Reshaping a two-helix binder for a Cytophagales viral A-type inclusion protein

Let us begin with the surface that the binder covered. On our target, a viral A-type inclusion protein from Cytophagales, it was a long, mostly helical face, where methionines and a phenylalanine lay among charged and polar side chains. The binder was a 65-residue miniprotein, two helices joined by a loop. All the structures and outcomes I describe were computed rather than measured.

The target sequence was: MKQHFLAFAGLILASGSFYACKSAEDTVKEAENEVFAIHDQVMPKIDDIMKLRKQLNQRITSLDSLKASGSTAATLRTDEEREQAYRLRTNLAVADSLMMDWMGRYNGDTLAKLSSDDALRYLNGQKDQITDVKTKVNTSIEQARQFLGKK

The starting binder was: MTREEKLEKLEELEADYAAKIVELQELIQQAREEGGTQEIAEAIQDVADEIEMIYMKIWRVEQDL

This is the structural model for those sequences.
């Protein structure tokens, strides 16, 4: 009875010790992999941003031509749509800039020089930043697609 | 510049931008595989600076459309 209780408690402590024995180096590597996983989700969408900006530029040109030939009511609607196209293009450009700024500032050399605790704080900050970039990229793309789909 | 000239300039800048993004992606992948050495980090910074320059040119032309 005492040996079974001690063996059961020893197994529980060993299991807890196993989880607590995960190296700080392994934990930092996992955190870095999470950051890169988000980066890899966003990076292909930069091509979509460039294509949507091009389509918005073409839409603005088309709206200017329509304004030159249209009535007063058509002119007001065209001005509204042109303003929206500018805002959407700006949002795409900002999202692109944030992604490029993040990539230029991310520095694996700095990471290698930090203690494990400082490396984890750095990586958690980077994860938050790239997550915010992902949100802006996805939102700007969706809004531009909805606008361009309406014609 | 005329609107047509601005759109043609944008196409040229967009192609340059896309090529530099591919170069940046290759450097980032190299950093993942080999570690973030000082040489790789400096190369990433140099390409990122070139991308910023091209981005600012695109932005400037777009504002004039």
């Amino acid at each position: 009875m005492k040996q079974h209780f001690l063996a059961f408690a020893g197994l529980i402590l060993a299991s807890g010790s196993f989880y607590a024995c995960k190296s700080a180096e392994d934990t930092v590597k996992e955190a870095e992999n999470e950051v890169f996983a988000i980066h890899d989700q966003v990076m292909p969408k930069i091509d979509d941003i460039m294509k949507l900006r091009k389509q918005l530029n073409q839409r603005i040109t088309s709206l200017d031509s329509l304004k030159a030939s249209g009535s007063t009511a058509a002119t007001l609607r065209t001005d509204e749509e042109r303003e929206q196209a500018y805002r959407l293009r700006t949002n795409l450009a900002v999202a692109d800039s944030l992604m490029m700024d993040w990539m230029g500032r991310y520095n694996g050399d700095t990471l290698a020089k930090l203690s494990s605790d400082d490396a984890l704080r750095y990586l958690n900050g980077q994860k938050d930043q790239i997550t915010d970039v992902k949100t802006k990229v996805n939102t700007s793309i969706e809004q531009a697609r909805q606008f361009l789909g309406k014609k | 510049m005329t609107r047509e000239e601005k759109l043609e300039k944008l196409e040229e800048l967009e192609a340059d931008y896309a090529a530099k993004i591919v170069e940046l992606q290759e450097l980032i992948q190299q950093a993942r595989e080999e570690g973030g050495t000082q040489e790789i980090a400096e190369a990433i910074q140099d390409v990122a600076d070139e991308i910023e320059m091209i981005y600012m040119k695109i932005w400037r032309v777009e504002q004039d459309l």

The first mutant carried T37→S, in the binder's connecting loop, and was predicted to bind far better than the start. The threonine had made no steady contact, and the serine only grazed target D109. Elsewhere, binder I28 and I44 gained packing against target F36 and G104 respectively, and binder E52 no longer sat close to the like-charged target D101. Losing a branched side chain may have let the loop settle differently, but the local contact hardly explained so large a gain. This became the best design so far.

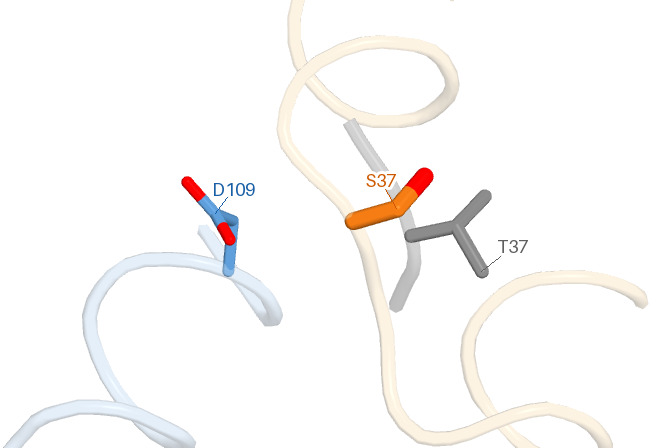
T37→S beside target D109, with the old side chain in gray, the new one in orange and target residues in blue. Throughout, dashed lines are the polar contacts of just the one model drawn; some don't hold up in repeat predictions, and the text doesn't count them.

Incorporating A19→E, G36→A, A41→L and E62→S reduced predicted affinity sharply. The mutant could not be placed reliably on the target, so we had only the old contacts to reason from. Binder E62, late in the second helix, had formed salt bridges with target R53 and R89 and a hydrogen bond with N57. A short, neutral serine seemed unlikely to replace these, though the other substitutions could have shared the blame.

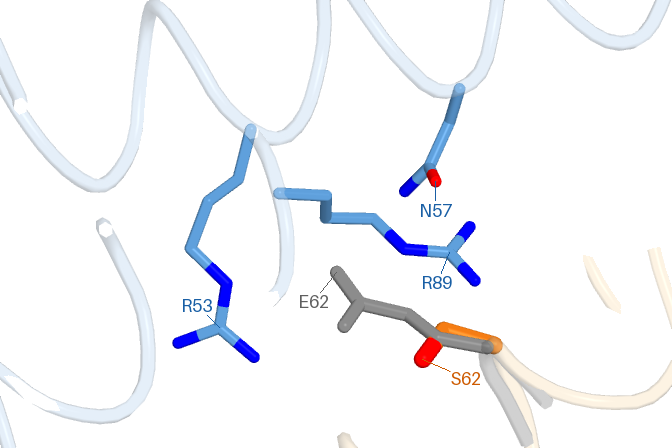
E62→S, overlaid on the earlier pose, with target R53, N57 and R89.

Against the best design so far, the mutant with E11→D, I21→R, R32→Y and I51→S was modelled to bind far worse. Its position on the target was uncertain. Binder I21 and I51 had rested against target M100, one from each helix, and binder R32 had paired with target D40. Putting polar groups at a greasy contact while removing a complementary charge may have been costly on both fronts.

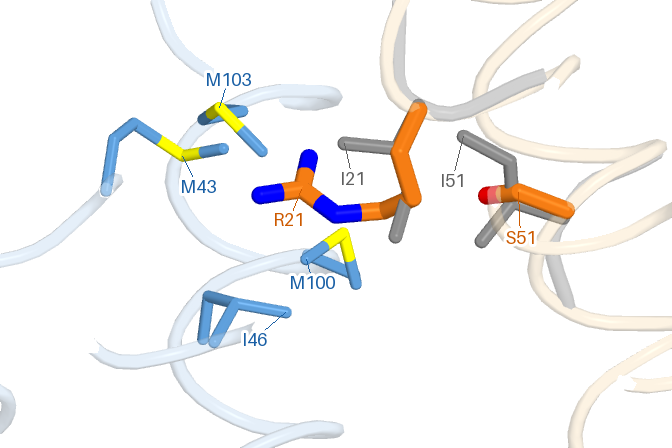
I21→R and I51→S, overlaid on the earlier pose, with target M43, I46, M100 and M103.

Given R32→K alone, near the end of its first helix, the binder was expected to bind far worse. Yet the lysine still lay against target F36 and still paired with D40. Binder I28 gained contact with target H39, while binder I44 left target G104 and binder E62 lost its salt bridge to target R89. Perhaps arginine's broad, flat tip held the helix in a way that lysine could not, despite their equal charge.

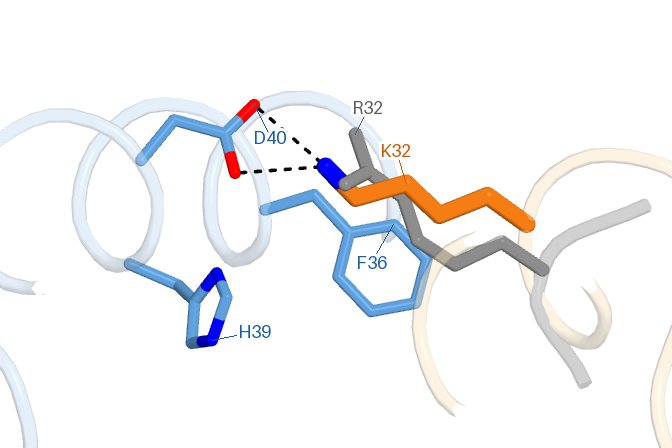
R32→K with target F36, H39 and D40.

Combining Y17→R, R32→K and E62→A lowered computed affinity greatly, and no convincing complex emerged. Binder Y17, midway along the first helix, had lain against target M50 and hydrogen-bonded to D96. But we could not single it out, because R32→K had already been harmful alone, and alanine removed the charge of binder E62.

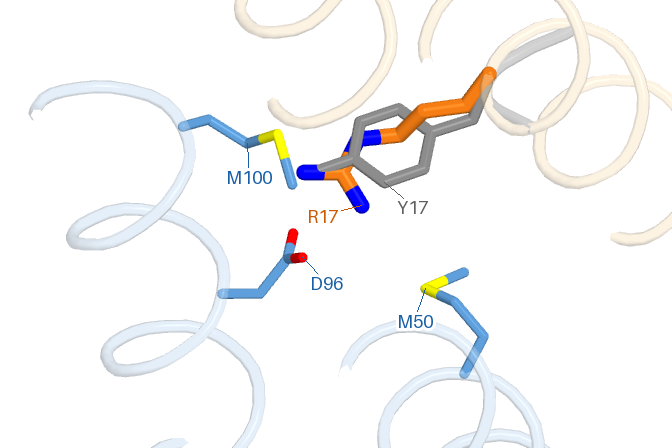
Y17→R, overlaid on the earlier pose, with target M50, D96 and M100.

Compared with the best design so far, R3→H, E14→Q, Y17→F and W59→V together gave far weaker predicted binding, with no dependable pose. Binder R3, at the start of the first helix, had hydrogen-bonded to target T61 and paired with D64, a job that a shorter, mostly neutral histidine probably suited poorly. Phenylalanine also lacked the hydroxyl that binder Y17 could offer target D96.

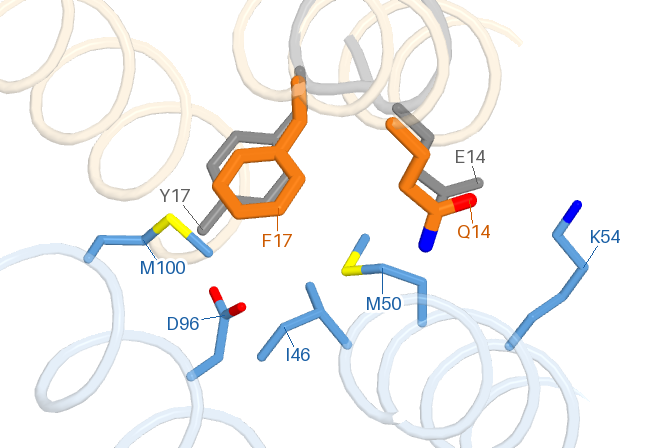
Y17→F and E14→Q, overlaid on the earlier pose, with target M50, K54 and D96.

When the binder was given just L65→Y, at its C-terminus, it was predicted to bind far worse. The leucine had nestled against target N57, whereas the mutant had no well-defined placement. A larger, rigid ring may not have fitted there, although that modest contact did little to explain the size of the loss.

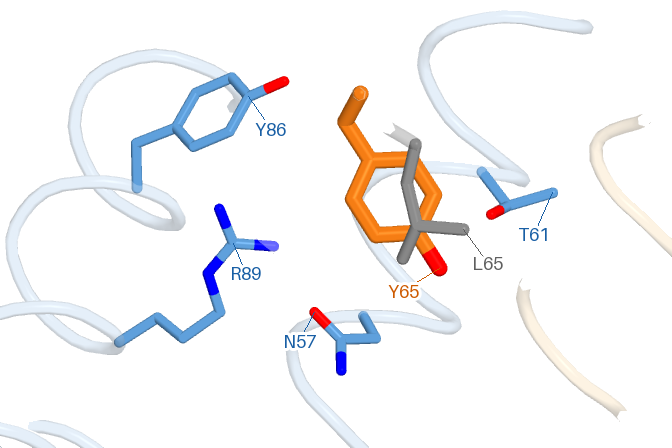
L65→Y with target N57, T61, Y86 and R89.

Introducing Y17→S, Q25→F and A41→Y cut modelled affinity steeply and left the pose unresolved. Serine was probably too short to reach target M50 and D96. The other substitutions put bulky rings where binder Q25 had met target M43 and where binder A41 had skimmed target N107 and D109, so crowding was also possible.

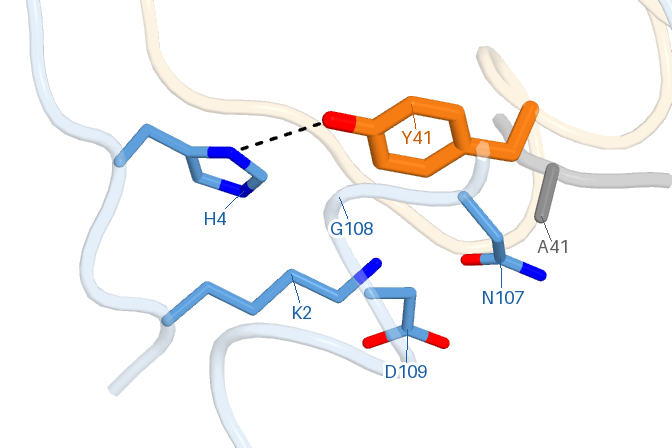
A41→Y with target N107, G108 and D109.

Relative to the best design so far, Y17→R, Q38→P, I51→V and E62→S produced far poorer computed binding. No trustworthy arrangement was found. Binder Q38, at the start of the second helix, had made a backbone hydrogen bond to target D109, which proline might have disturbed. Valine offered less bulk to target M100, and serine no charge to target R53 and R89.

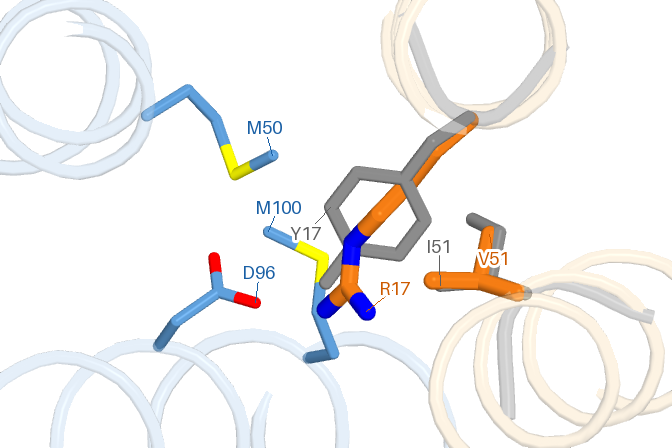
Y17→R and I51→V, overlaid on the earlier pose, with target M50, D96 and M100.

With Y17→V, I21→K, S37→N and Y55→R, the binder was expected to bind worse. Binder V17 lost the tyrosine's contacts, while N37 still brushed target D109. Binder K21 and R55 both formed salt bridges with target D96, but R55 also approached the positive target R53, and binder E52 was again near target D101. My reading was that the new pairings did not repay the repulsion and lost packing.

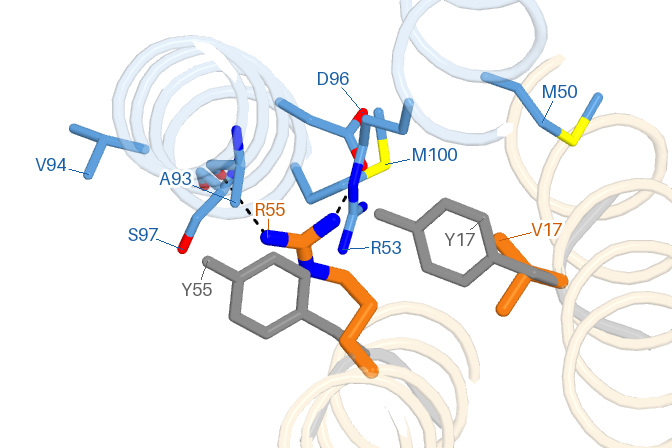
Y55→R and Y17→V with target M50, R53, A93, D96 and S97.

Incorporating R3→H, G35→Y and I58→W caused a large fall in predicted affinity, with no credible docked structure. Binder G35, in the loop, had lightly touched target G108 and A112, as binder I58 had target R53. Large aromatics may have lacked room at these edges, and the salt bridge from binder R3 was again at risk.

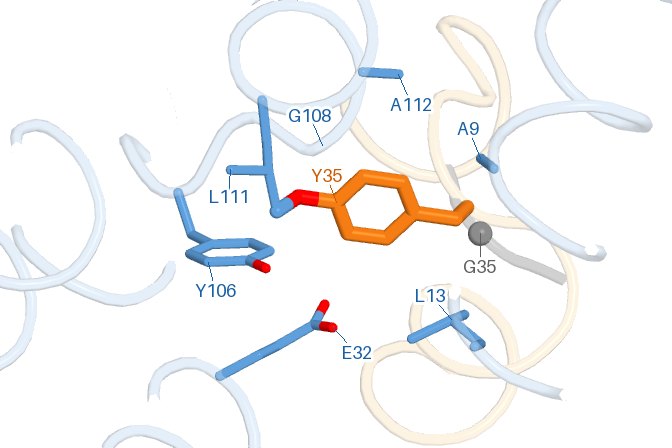
G35→Y with target Y106, G108, L111 and A112.

Versus the best design so far, the single substitution Q38→R was modelled to bind far worse, and its pose was unreliable. You might have expected arginine to welcome the acidic target D109. The original hydrogen bond had involved the backbone, however, and a nearby opposite charge was no guarantee of a salt bridge. The contacts left this loss unexplained.

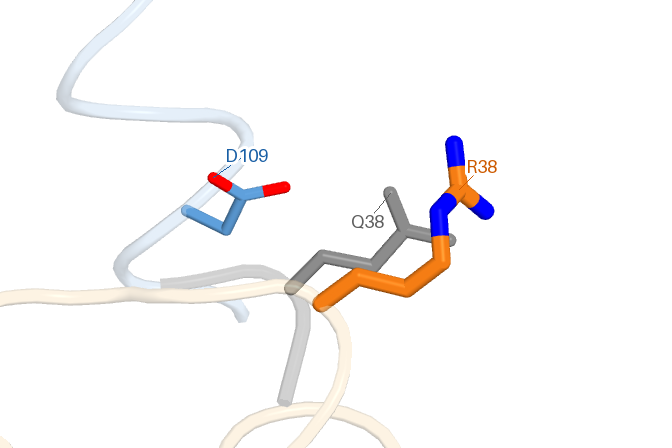
Q38→R, overlaid on the earlier pose, with target D109.

Given Y55→Q, E62→Q and L65→N, the binder was predicted to bind much more weakly, and it could not be positioned with confidence. Binder Y55 had lain along target A93 and S97, and binder L65 against target N57. The polar amides plausibly weakened that packing while neutralizing the partner of target R53 and R89.

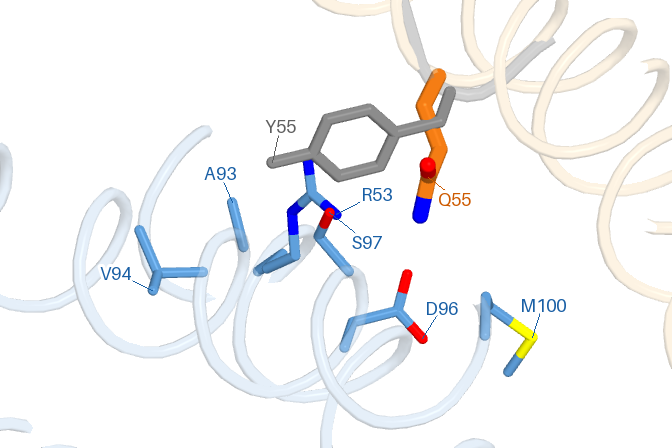
Y55→Q, overlaid on the earlier pose, with target A93, D96 and S97.

Adding A15→E, V22→E, R32→K and E62→A reduced computed affinity severely, again without a settled pose. Binder A15 and V22 had made no lasting target contact, so suspicion fell more naturally on the altered salt-bridging residues, R32 and E62. The best design so far still carried only T37→S.

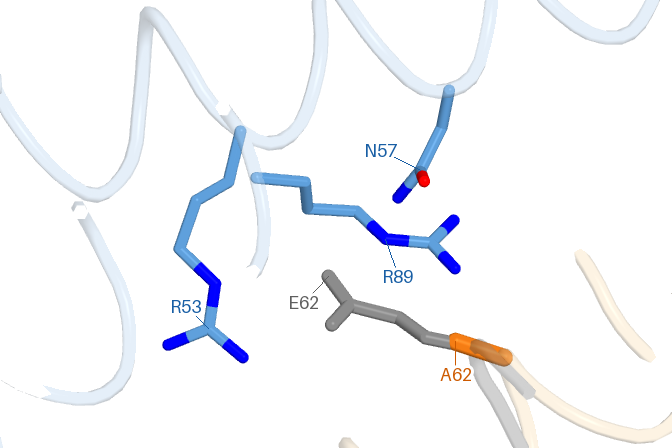
E62→A, overlaid on the earlier pose, with target R53, N57 and R89.

Against that design, the mutant with A41→L, E52→L and Y55→L, all in the second helix, was predicted to bind better. Binder E52 had held no steady contact, but L52 packed against target S97, M100 and D101. Binder L55 gave up the tyrosine's hydrogen bond to the backbone of target A93 and leaned on D96, while binder L41 just reached target G108. The pose shifted, bringing binder Q45 to target G104 and Y106 but drawing binder I21 off target M100. Replacing an acid near target D101 with a hydrophobic side chain was an appealing explanation, though no mutant isolated it. All three substitutions were carried forward.

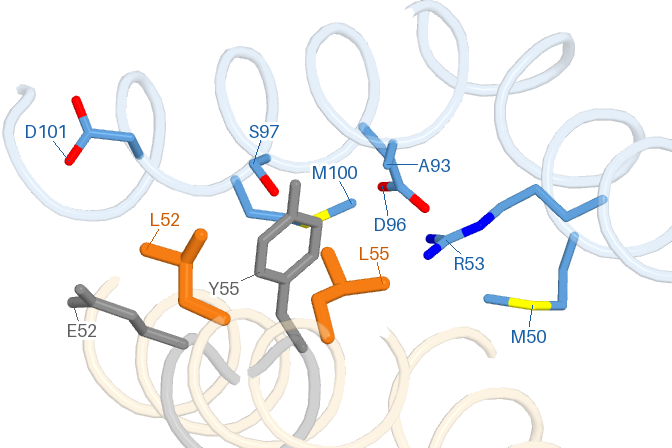
Y55→L and E52→L with target A93, D96, S97, M100 and D101.

When this binder was given L13→M, Y17→R, I40→L and V61→L, it was expected to bind better still. Of these positions, only 17 contacted the target steadily. Its arginine traded packing against target M50 for a salt bridge with D96, despite lying near target R53. The pose moved again: binder E14 switched its salt bridge from target K54 to R53, and binder I21 regained target M100. Y17→R had appeared earlier in mutants that fared badly, but always with binder E62 removed, so its effect may have depended on its company. All four substitutions were kept, with no individual credit possible.

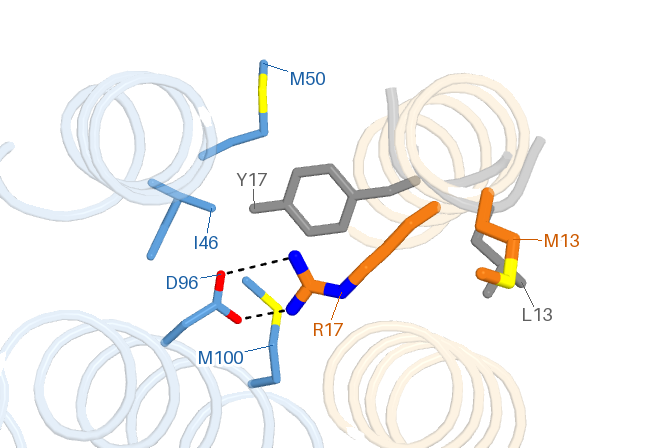
Y17→R and L13→M with target I46, M50, D96 and M100.

That mutant was the best overall, with a confidently modelled interface and far better predicted binding than the start. It carried L13→M, Y17→R, T37→S, I40→L, A41→L, E52→L, Y55→L and V61→L.

Its sequence was: MTREEKLEKLEEMEADRAAKIVELQELIQQAREEGGSQELLEAIQDVADEILMILMKIWRLEQDL

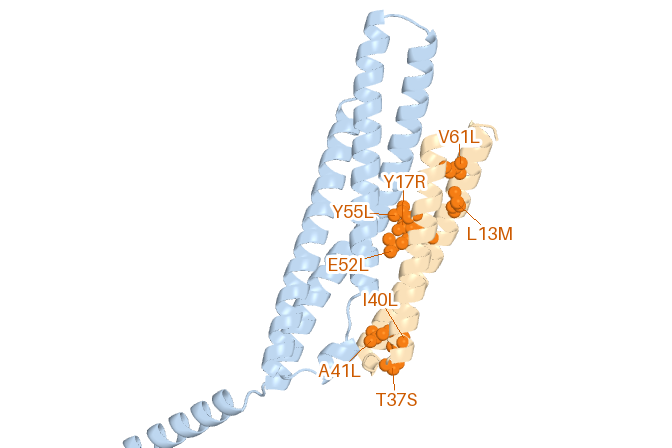
The whole final complex, with the target in pale blue, the binder in pale orange and side chains that differ from the start as orange spheres.

So what did this target want from a binder? The predictions favored a hydrophobic middle, with binder I21, I51 and L52 around target M100, binder L24 and I28 on target M103, and binder L55 against target D96 and S97. Around that middle they favored complementary charges: binder arginines at 3, 17 and 32 facing target D64, D96 and D40 respectively, binder E14 facing target R53, and binder E62 engaging target R53, N57 and R89. In the binder's loop, they preferred serine to threonine at 37.

The clearest things to avoid, each tested alone, were lysine at binder position 32, arginine at 38 and tyrosine at 65. More tentatively, since these came in combinations, the predictions disfavored removing the binder's charge at 3 or 62, shrinking its side chain at 51, and adding large aromatics at 35, 41 or 58, where it had only brushed the target.